Mutating a nanobody against an OB-fold protein

Target, an OB-fold nucleic acid binding domain-containing protein from Pseudomonadota (possibly one domain of it): MVPSLAHHANSAYDREKSISVSGTVTRWQFINPHAGIWLSVTDEAGNTQEWAGEFQSIQDLYRFFQWNKDTFQPGDEVTLIGSPDRRPGHYSLWTSRVVFADGSEVDVRNTPE

Starting nanobody (VHH): QVQLQESGGGLVQAGGSLRLSCAASGSTSRIYRWDWDRQAPGKQRELVATIFGDDSPDYADSVKGRFTISRDNAKNTVYLQMNSLKPEDTAVYYCNALVVINPRKQERYWGQGTQVTVSS

This is the structural model for those sequences.
Amino acid sequence: MVPSLAHHANSAYDREKSISVSGTVTRWQFINPHAGIWLSVTDEAGNTQEWAGEFQSIQDLYRFFQWNKDTFQPGDEVTLIGSPDRRPGHYSLWTSRVVFADGSEVDVRNTPE
Amino acid sequence: QVQLQESGGGLVQAGGSLRLSCAASGSTSRIYRWDWDRQAPGKQRELVATIFGDDSPDYADSVKGRFTISRDNAKNTVYLQMNSLKPEDTAVYYCNALVVINPRKQERYWGQGTQVTVSS
């Protein structure tokens, strides 16, 4: 399930913080109201944790960044940067930037938060 | 390639106003966001104002209510209207633009900066 809408009034995300989460894409969901990406993240001990990154609407992602249902594939290695969920035990973030394996990056903030 | 040129800086007394301009040339059709940043001597560069592709603005708390970002798409120019200036606003102001290259790549282009000095 994609995390709740985080457009300011009822945000589950701590907008004063920024974290970086690196992992392997397991799922890319290009569906309104918010696109979602899921990563498998492995710690130094070899344990894995699923993380979810939330994005804005698919209309905005398509219009401003040329994104579509094929923008990510399972197996892609990416880093997500964004504001973490403030609830303990919730591994999700509102994504503001994506860094791809080749070092290229996209800032996806296209409107004020 | 995009080239950016700032203008409009100068010396002004506290309480005064200045209007900065940033003219863009080159491959400007893929610019989706313009930022004004500033850097005072000995300090980190900080984001001051943003205007997005839909013309929505956003501002740092330190300048809200005093600064207004706007653009003229016909002239490929972005403006920063700075009112009620304070000595703390003294800095070099940089225009920069984010350009979408492809779905996985953006590039940021910077102007050379324009000095704003606010005397007490």

Numbering runs sequentially along each chain, without an antibody scheme. Nothing was measured: every structure was predicted, and every outcome was inferred from those predictions.

The site comprised the target's helical F64 and F65, neighboring Q66, W67 and T71, strand residues D76, F100 and S104 to D107, and the R109 to P112 loop. Binder CDR1 lay by F65 and D107, CDR2 covered that loop, and CDR3 reached from Q66 to the strands. Each trial mutated the incumbent, the best design so far, and was compared with it.

1. V100S and K105W changed two CDR3 residues that grazed the target, the valine at F64 to Q66 and the lysine at S104 to V106. The modelled interaction became much weaker. No reliable pose emerged, so lost hydrophobicity and added bulk could not be told apart as causes.

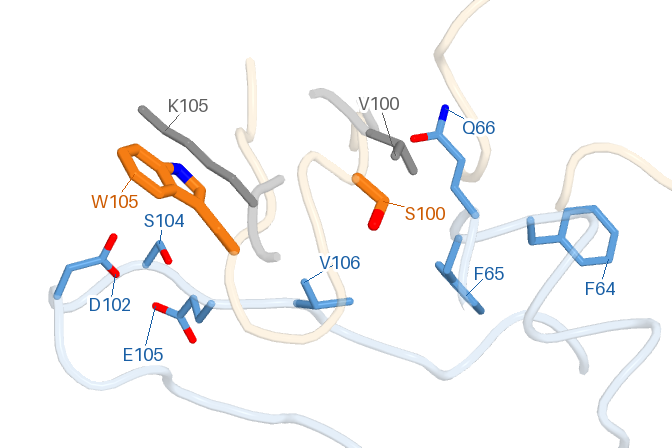
V100S and K105W overlaid on the earlier pose near target F64 to Q66 and S104 to V106, with old side chains gray, new ones orange and target residues blue. Here and below, any dashes link polar atoms that lie close in one sampled model; the text goes by what most predictions agree on, which may be fewer bonds.

2. R30D, L98E and K105N replaced residues in light contact with target Q66, D107 and S104 to V106, respectively. The variant was inferior by the score. Binder D30 had no steady contact, N105 only brushed target V106, and E98 sat near target D107, where repulsion between the acids may have contributed.

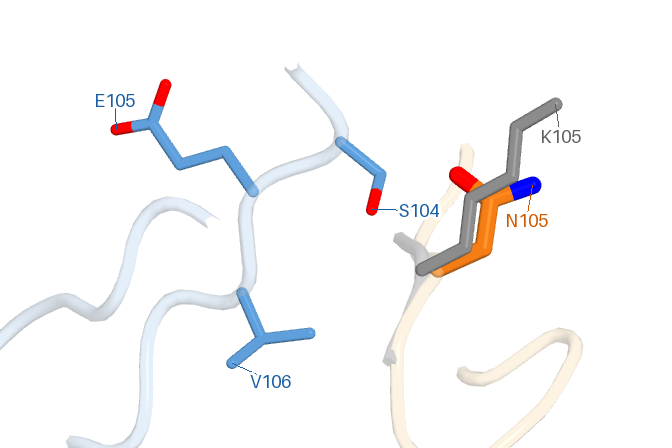
K105N beside target S104, E105 and V106.

3. Y32K, R33S and D54H came next. Binder Y32 had packed on target F65 and hydrogen-bonded to the D107 backbone, R33 had formed a salt bridge with D107, and D54 had skimmed F64, N110 and T111. The score was essentially unchanged, and the incumbent stayed. Binder S33 lost contact, but K32 took over the salt bridge and still packed on target F65, while H54 hydrogen-bonded to target D60 and N110. Gains and losses may have cancelled.

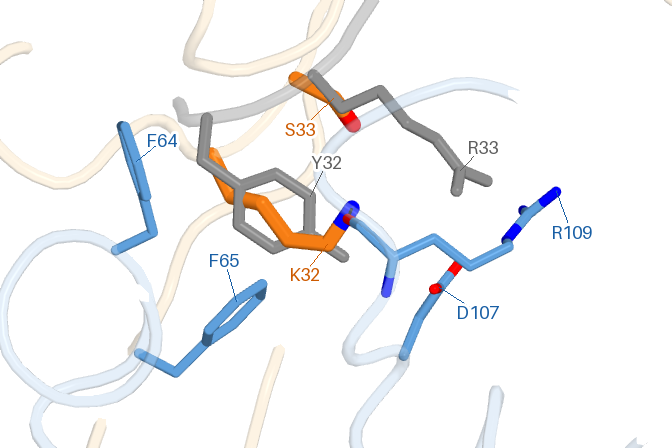
Y32K and R33S with target F64, F65, D107 and R109.

4. S56G removed a side chain resting on target P112, and L98I altered one just reaching D107. The modelled interaction held level, so neither was kept. Both positions lost steady contact and binder D58 left target P112, perhaps offset by a new salt bridge from binder D54 to target R63.

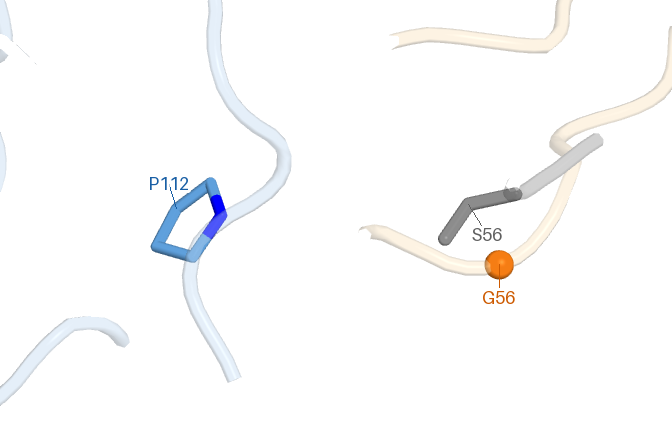
S56G beside target P112.

5. F52L, G53T and D54E rewrote part of CDR2. The phenylalanine had covered target R109 to P112, while the other two had lightly met F64. The variant scored about the same and was set aside. The pose shifted: binder L52 packed on target R63 and F64, T53 and E54 had no steady partners, and Y32 and R33 traded their contacts for ones around target R63 to Q66. This suggested that the aromatic ring had helped fix the original placement.

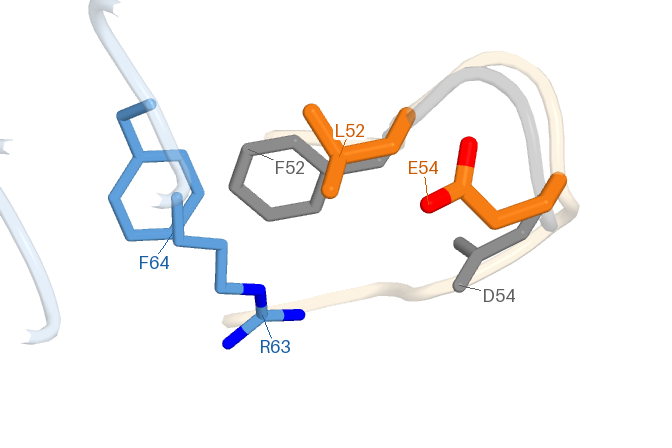
F52L and D54E near target R63 and F64, with the old binder superimposed on the new pose.

6. G53A added a methyl group where glycine had grazed target F64, and D58E lengthened an acid lying against P112. The modelled interaction got stronger, and this became the incumbent. Binder A53 now packed on target F64, E58 stayed on P112, and Y32 gained packing on D107. The methyl plausibly filled a small hydrophobic gap, though its effect was not isolated.

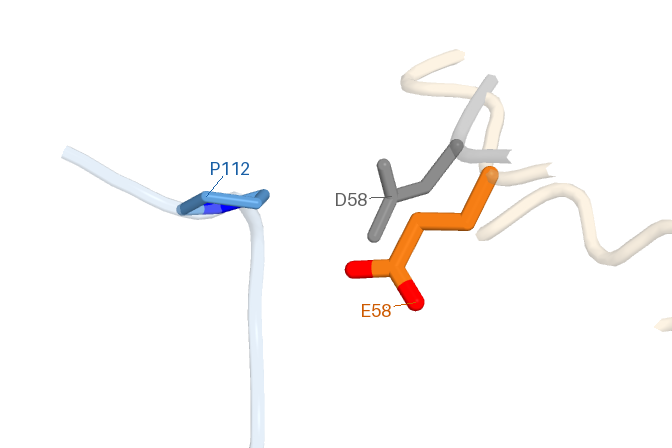
D58E beside target P112.

7. A53K, P103L and R104Q were combined. Binder A53 had rested on target F64, and P103 had packed on Q66 with a backbone hydrogen bond to W67. Binder R104 had formed a salt bridge with target D76, packed on F100 and hydrogen-bonded to the T71 and S104 backbones. The combination was computed to be highly unfavorable. Its pose was uncertain, but neutral glutamine could not preserve the salt bridge, one possible cause among several.

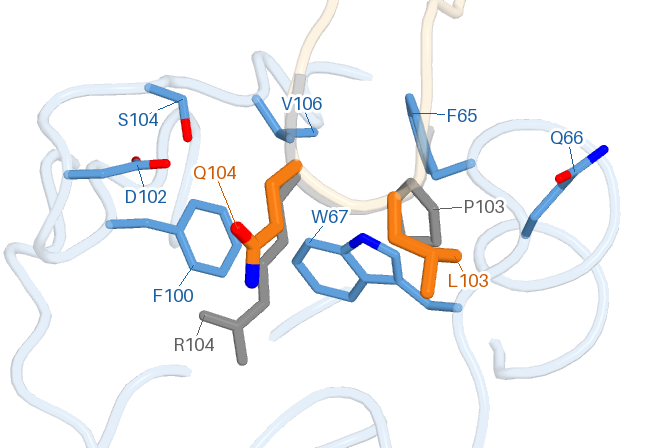
R104Q and P103L near target F65 to W67, F100 and S104.

8. R30S and N102T changed residues at the edge of target Q66, and D54T replaced an acid that now packed on and hydrogen-bonded to T111. The variant was superior by the score, and all three were carried forward. Binder T54 packed on target F64 and hydrogen-bonded to the N110 backbone, while E58 gained a bond to the E113 backbone. Binder S30 had no steady contact and T102 remained marginal, so a small neutral residue beside the target's aromatic ring was the likeliest explanation.

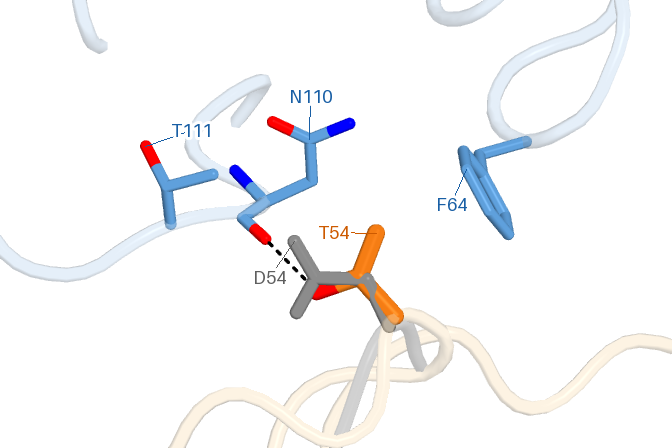
D54T with target F64, N110 and T111.

9. F52D replaced the ring on target R109 to P112, and Q106Y replaced a glutamine that packed on V106 and D107 and hydrogen-bonded to the D107 backbone. Predicted binding weakened sharply. No dependable pose was found. Aspartate would offer little nonpolar surface to the target loop, and tyrosine might not reproduce the amide's hydrogen bond.

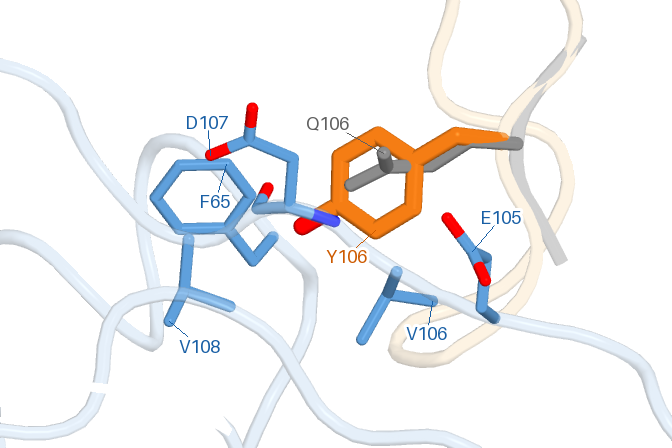
Q106Y overlaid on the earlier pose near target F65 and E105 to V108.

10. T54S, P57Q and E58W all fell in CDR2. Binder T54 had contacted target F64 and N110, and P57 had brushed P112. Binder E58 had packed on target P112, bonded to the E113 backbone and by now formed a salt bridge with R109. The set was computed to be favorable and became the incumbent. Binder S54 kept its predecessor's contacts and added packing on target N110, Q57 stayed peripheral, W58 lay on P112, and S56 moved from P112 to T111. Aromatic rings pack well against proline, which may have outweighed losing the polar contacts of binder E58 and the salt bridge from binder R33 to target D107.

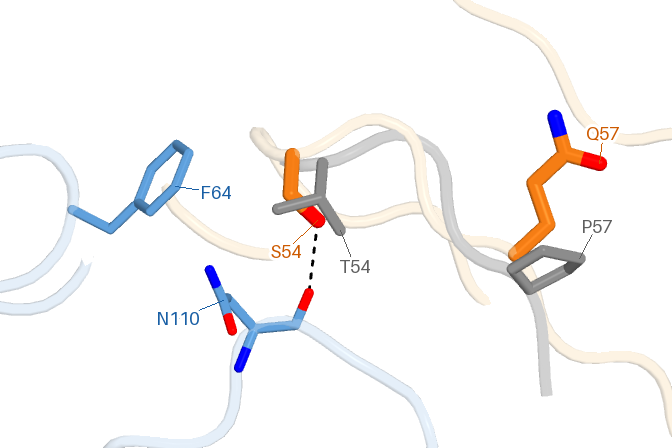
T54S and P57Q with target F64 and N110.

11. S54F, S56P and K105R replaced the serine on target F64 and N110, the serine on T111, and the lysine skimming V106. The result was far inferior by the score. Binder F54 still packed but lost the hydrogen bond to target N110, P56 only grazed N110, and R105 remained marginal. The lost bond and a stiffer CDR2 may have cost more than binder R33 and L98 gained at target D107.

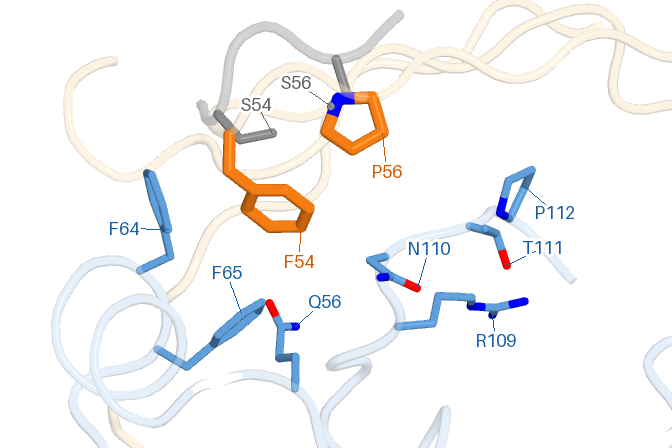
S54F and S56P near target F64, F65 and R109 to P112.

12. P103F and R104Y put aromatic rings in place of the proline at target Q66 and W67 and the arginine linking T71, D76, F100 and S104. The modelled interaction got far weaker. No pose could be trusted, though losing both the positive charge and the proline's backbone constraint offered a plausible reason.

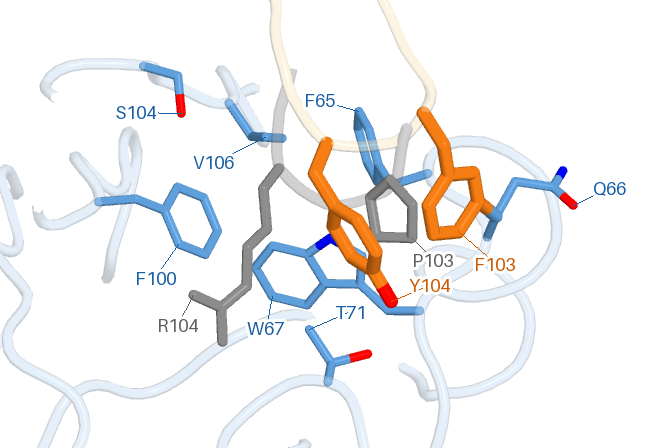
R104Y and P103F near target F65 to W67, T71, F100 and S104.

13. F52L, A53P and Q57I changed residues that lay on target N110 to P112, packed on F64, and brushed P112, respectively. These mutations were computed to be strongly unfavorable. Binder L52 reached only target T111 and P112, while P53 and I57 kept the old contacts. Despite gains by binder Y32, R33 and T50, S54 lost its hold on target F64 and N110. Since F52L had been tolerated in trial 5, albeit in a shifted pose, distortion of CDR2 by proline was a reasonable suspect.

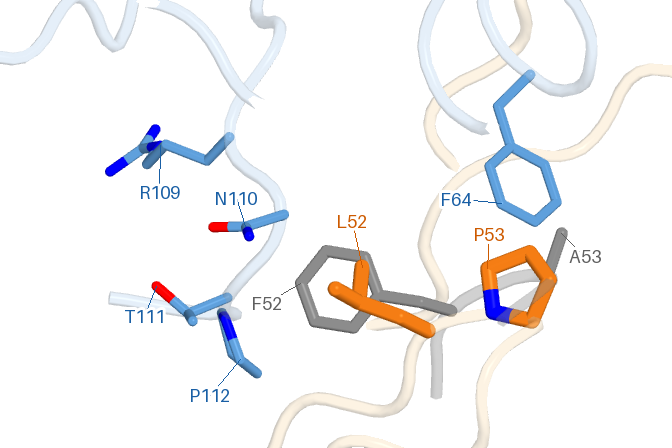
F52L and A53P with target F64 and R109 to P112.

14. Y32L, F52Y and P103L altered the residues on target F65, on N110 to P112, and on Q66 and W67, respectively. By the score, the variant was greatly inferior. Yet binder L32 kept target F65, Y52 added R109 and a bond to the T111 backbone, L103 added T71, and R33 regained D107. The contacts did not explain the loss.

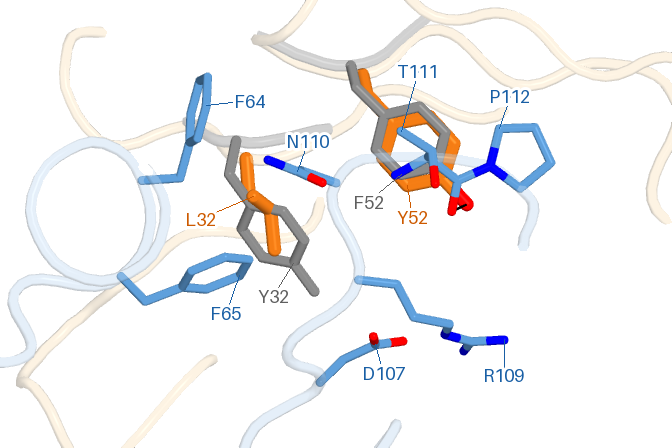
F52Y and Y32L with target F64, F65, D107 and R109 to P112.

15. W58I and P103V placed branched side chains where tryptophan had met target P112 and proline had met Q66 and W67. The modelled interaction was much weaker. Both kept those partners, but binder F52 lost packing on target P112, S54 on N110, and S56 on T111. The indole may have supported CDR2's seating, or the proline CDR3's shape.

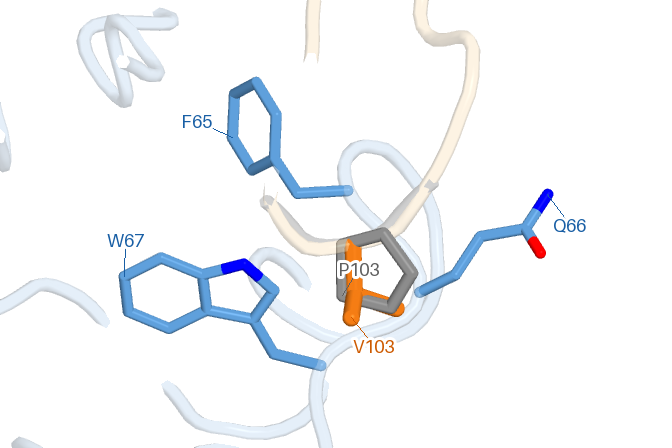
P103V beside target F65, Q66 and W67.

16. A53I, P103S and R104V replaced the alanine on target F64, the proline at Q66 and W67, and the arginine spanning T71, D76, F100 and S104. The computed effect was very unfavorable. Binder I53 and S103 retained their contacts. Binder V104 kept target F100 and S104 but lost the D76 salt bridge and T71 hydrogen bond, which probably contributed, as valine has neither the reach nor the charge.

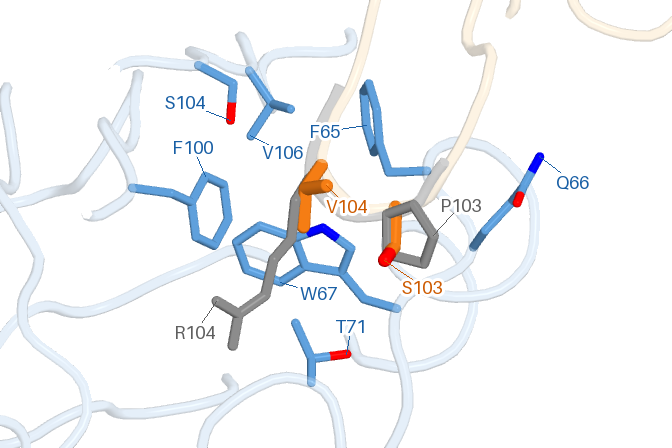
R104V and P103S near target F65 to W67, T71, F100 and S104.

The best design was that of trial 10, carrying R30S, G53A, D54S, P57Q, D58W and N102T relative to the start. It was far superior to the start by the score, with a confidently predicted interface.

Final sequence: QVQLQESGGGLVQAGGSLRLSCAASGSTSSIYRWDWDRQAPGKQRELVATIFASDSQWYADSVKGRFTISRDNAKNTVYLQMNSLKPEDTAVYYCNALVVITPRKQERYWGQGTQVTVSS

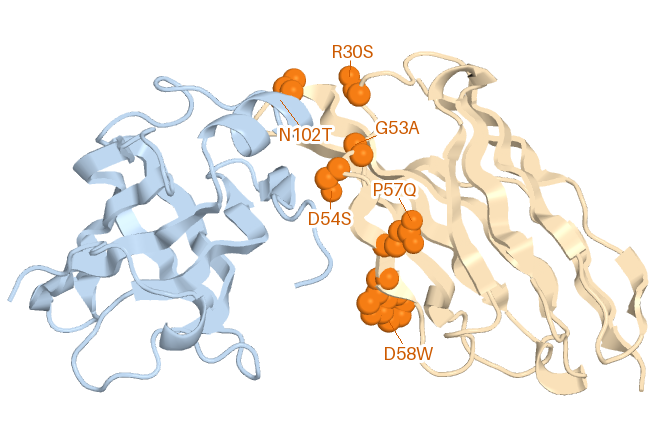
The final complex, with the target pale blue, the binder pale orange and side chains differing from the start as orange spheres.

In CDR3, the predictions favored binder P103 against target Q66 and W67, a long cationic R104 reaching D76 and T71, and the Q106 amide at the D107 backbone. Binder V100, and Y32 in CDR1, supplied packing on target F65. In CDR2, they favored aromatic F52 and W58 on the target's N110 to P112 loop, a small nonpolar residue at 53 against F64, and small hydroxyl residues at 54 and 56 by N110 and T111. A salt bridge to target D107 appeared dispensable.

The predictions argued against replacing binder P103 or R104, adding proline at 53 or 56, placing phenylalanine at 54, or putting an acid at 52 or 98. Every trial combined mutations, so these preferences remained inferences about individual positions.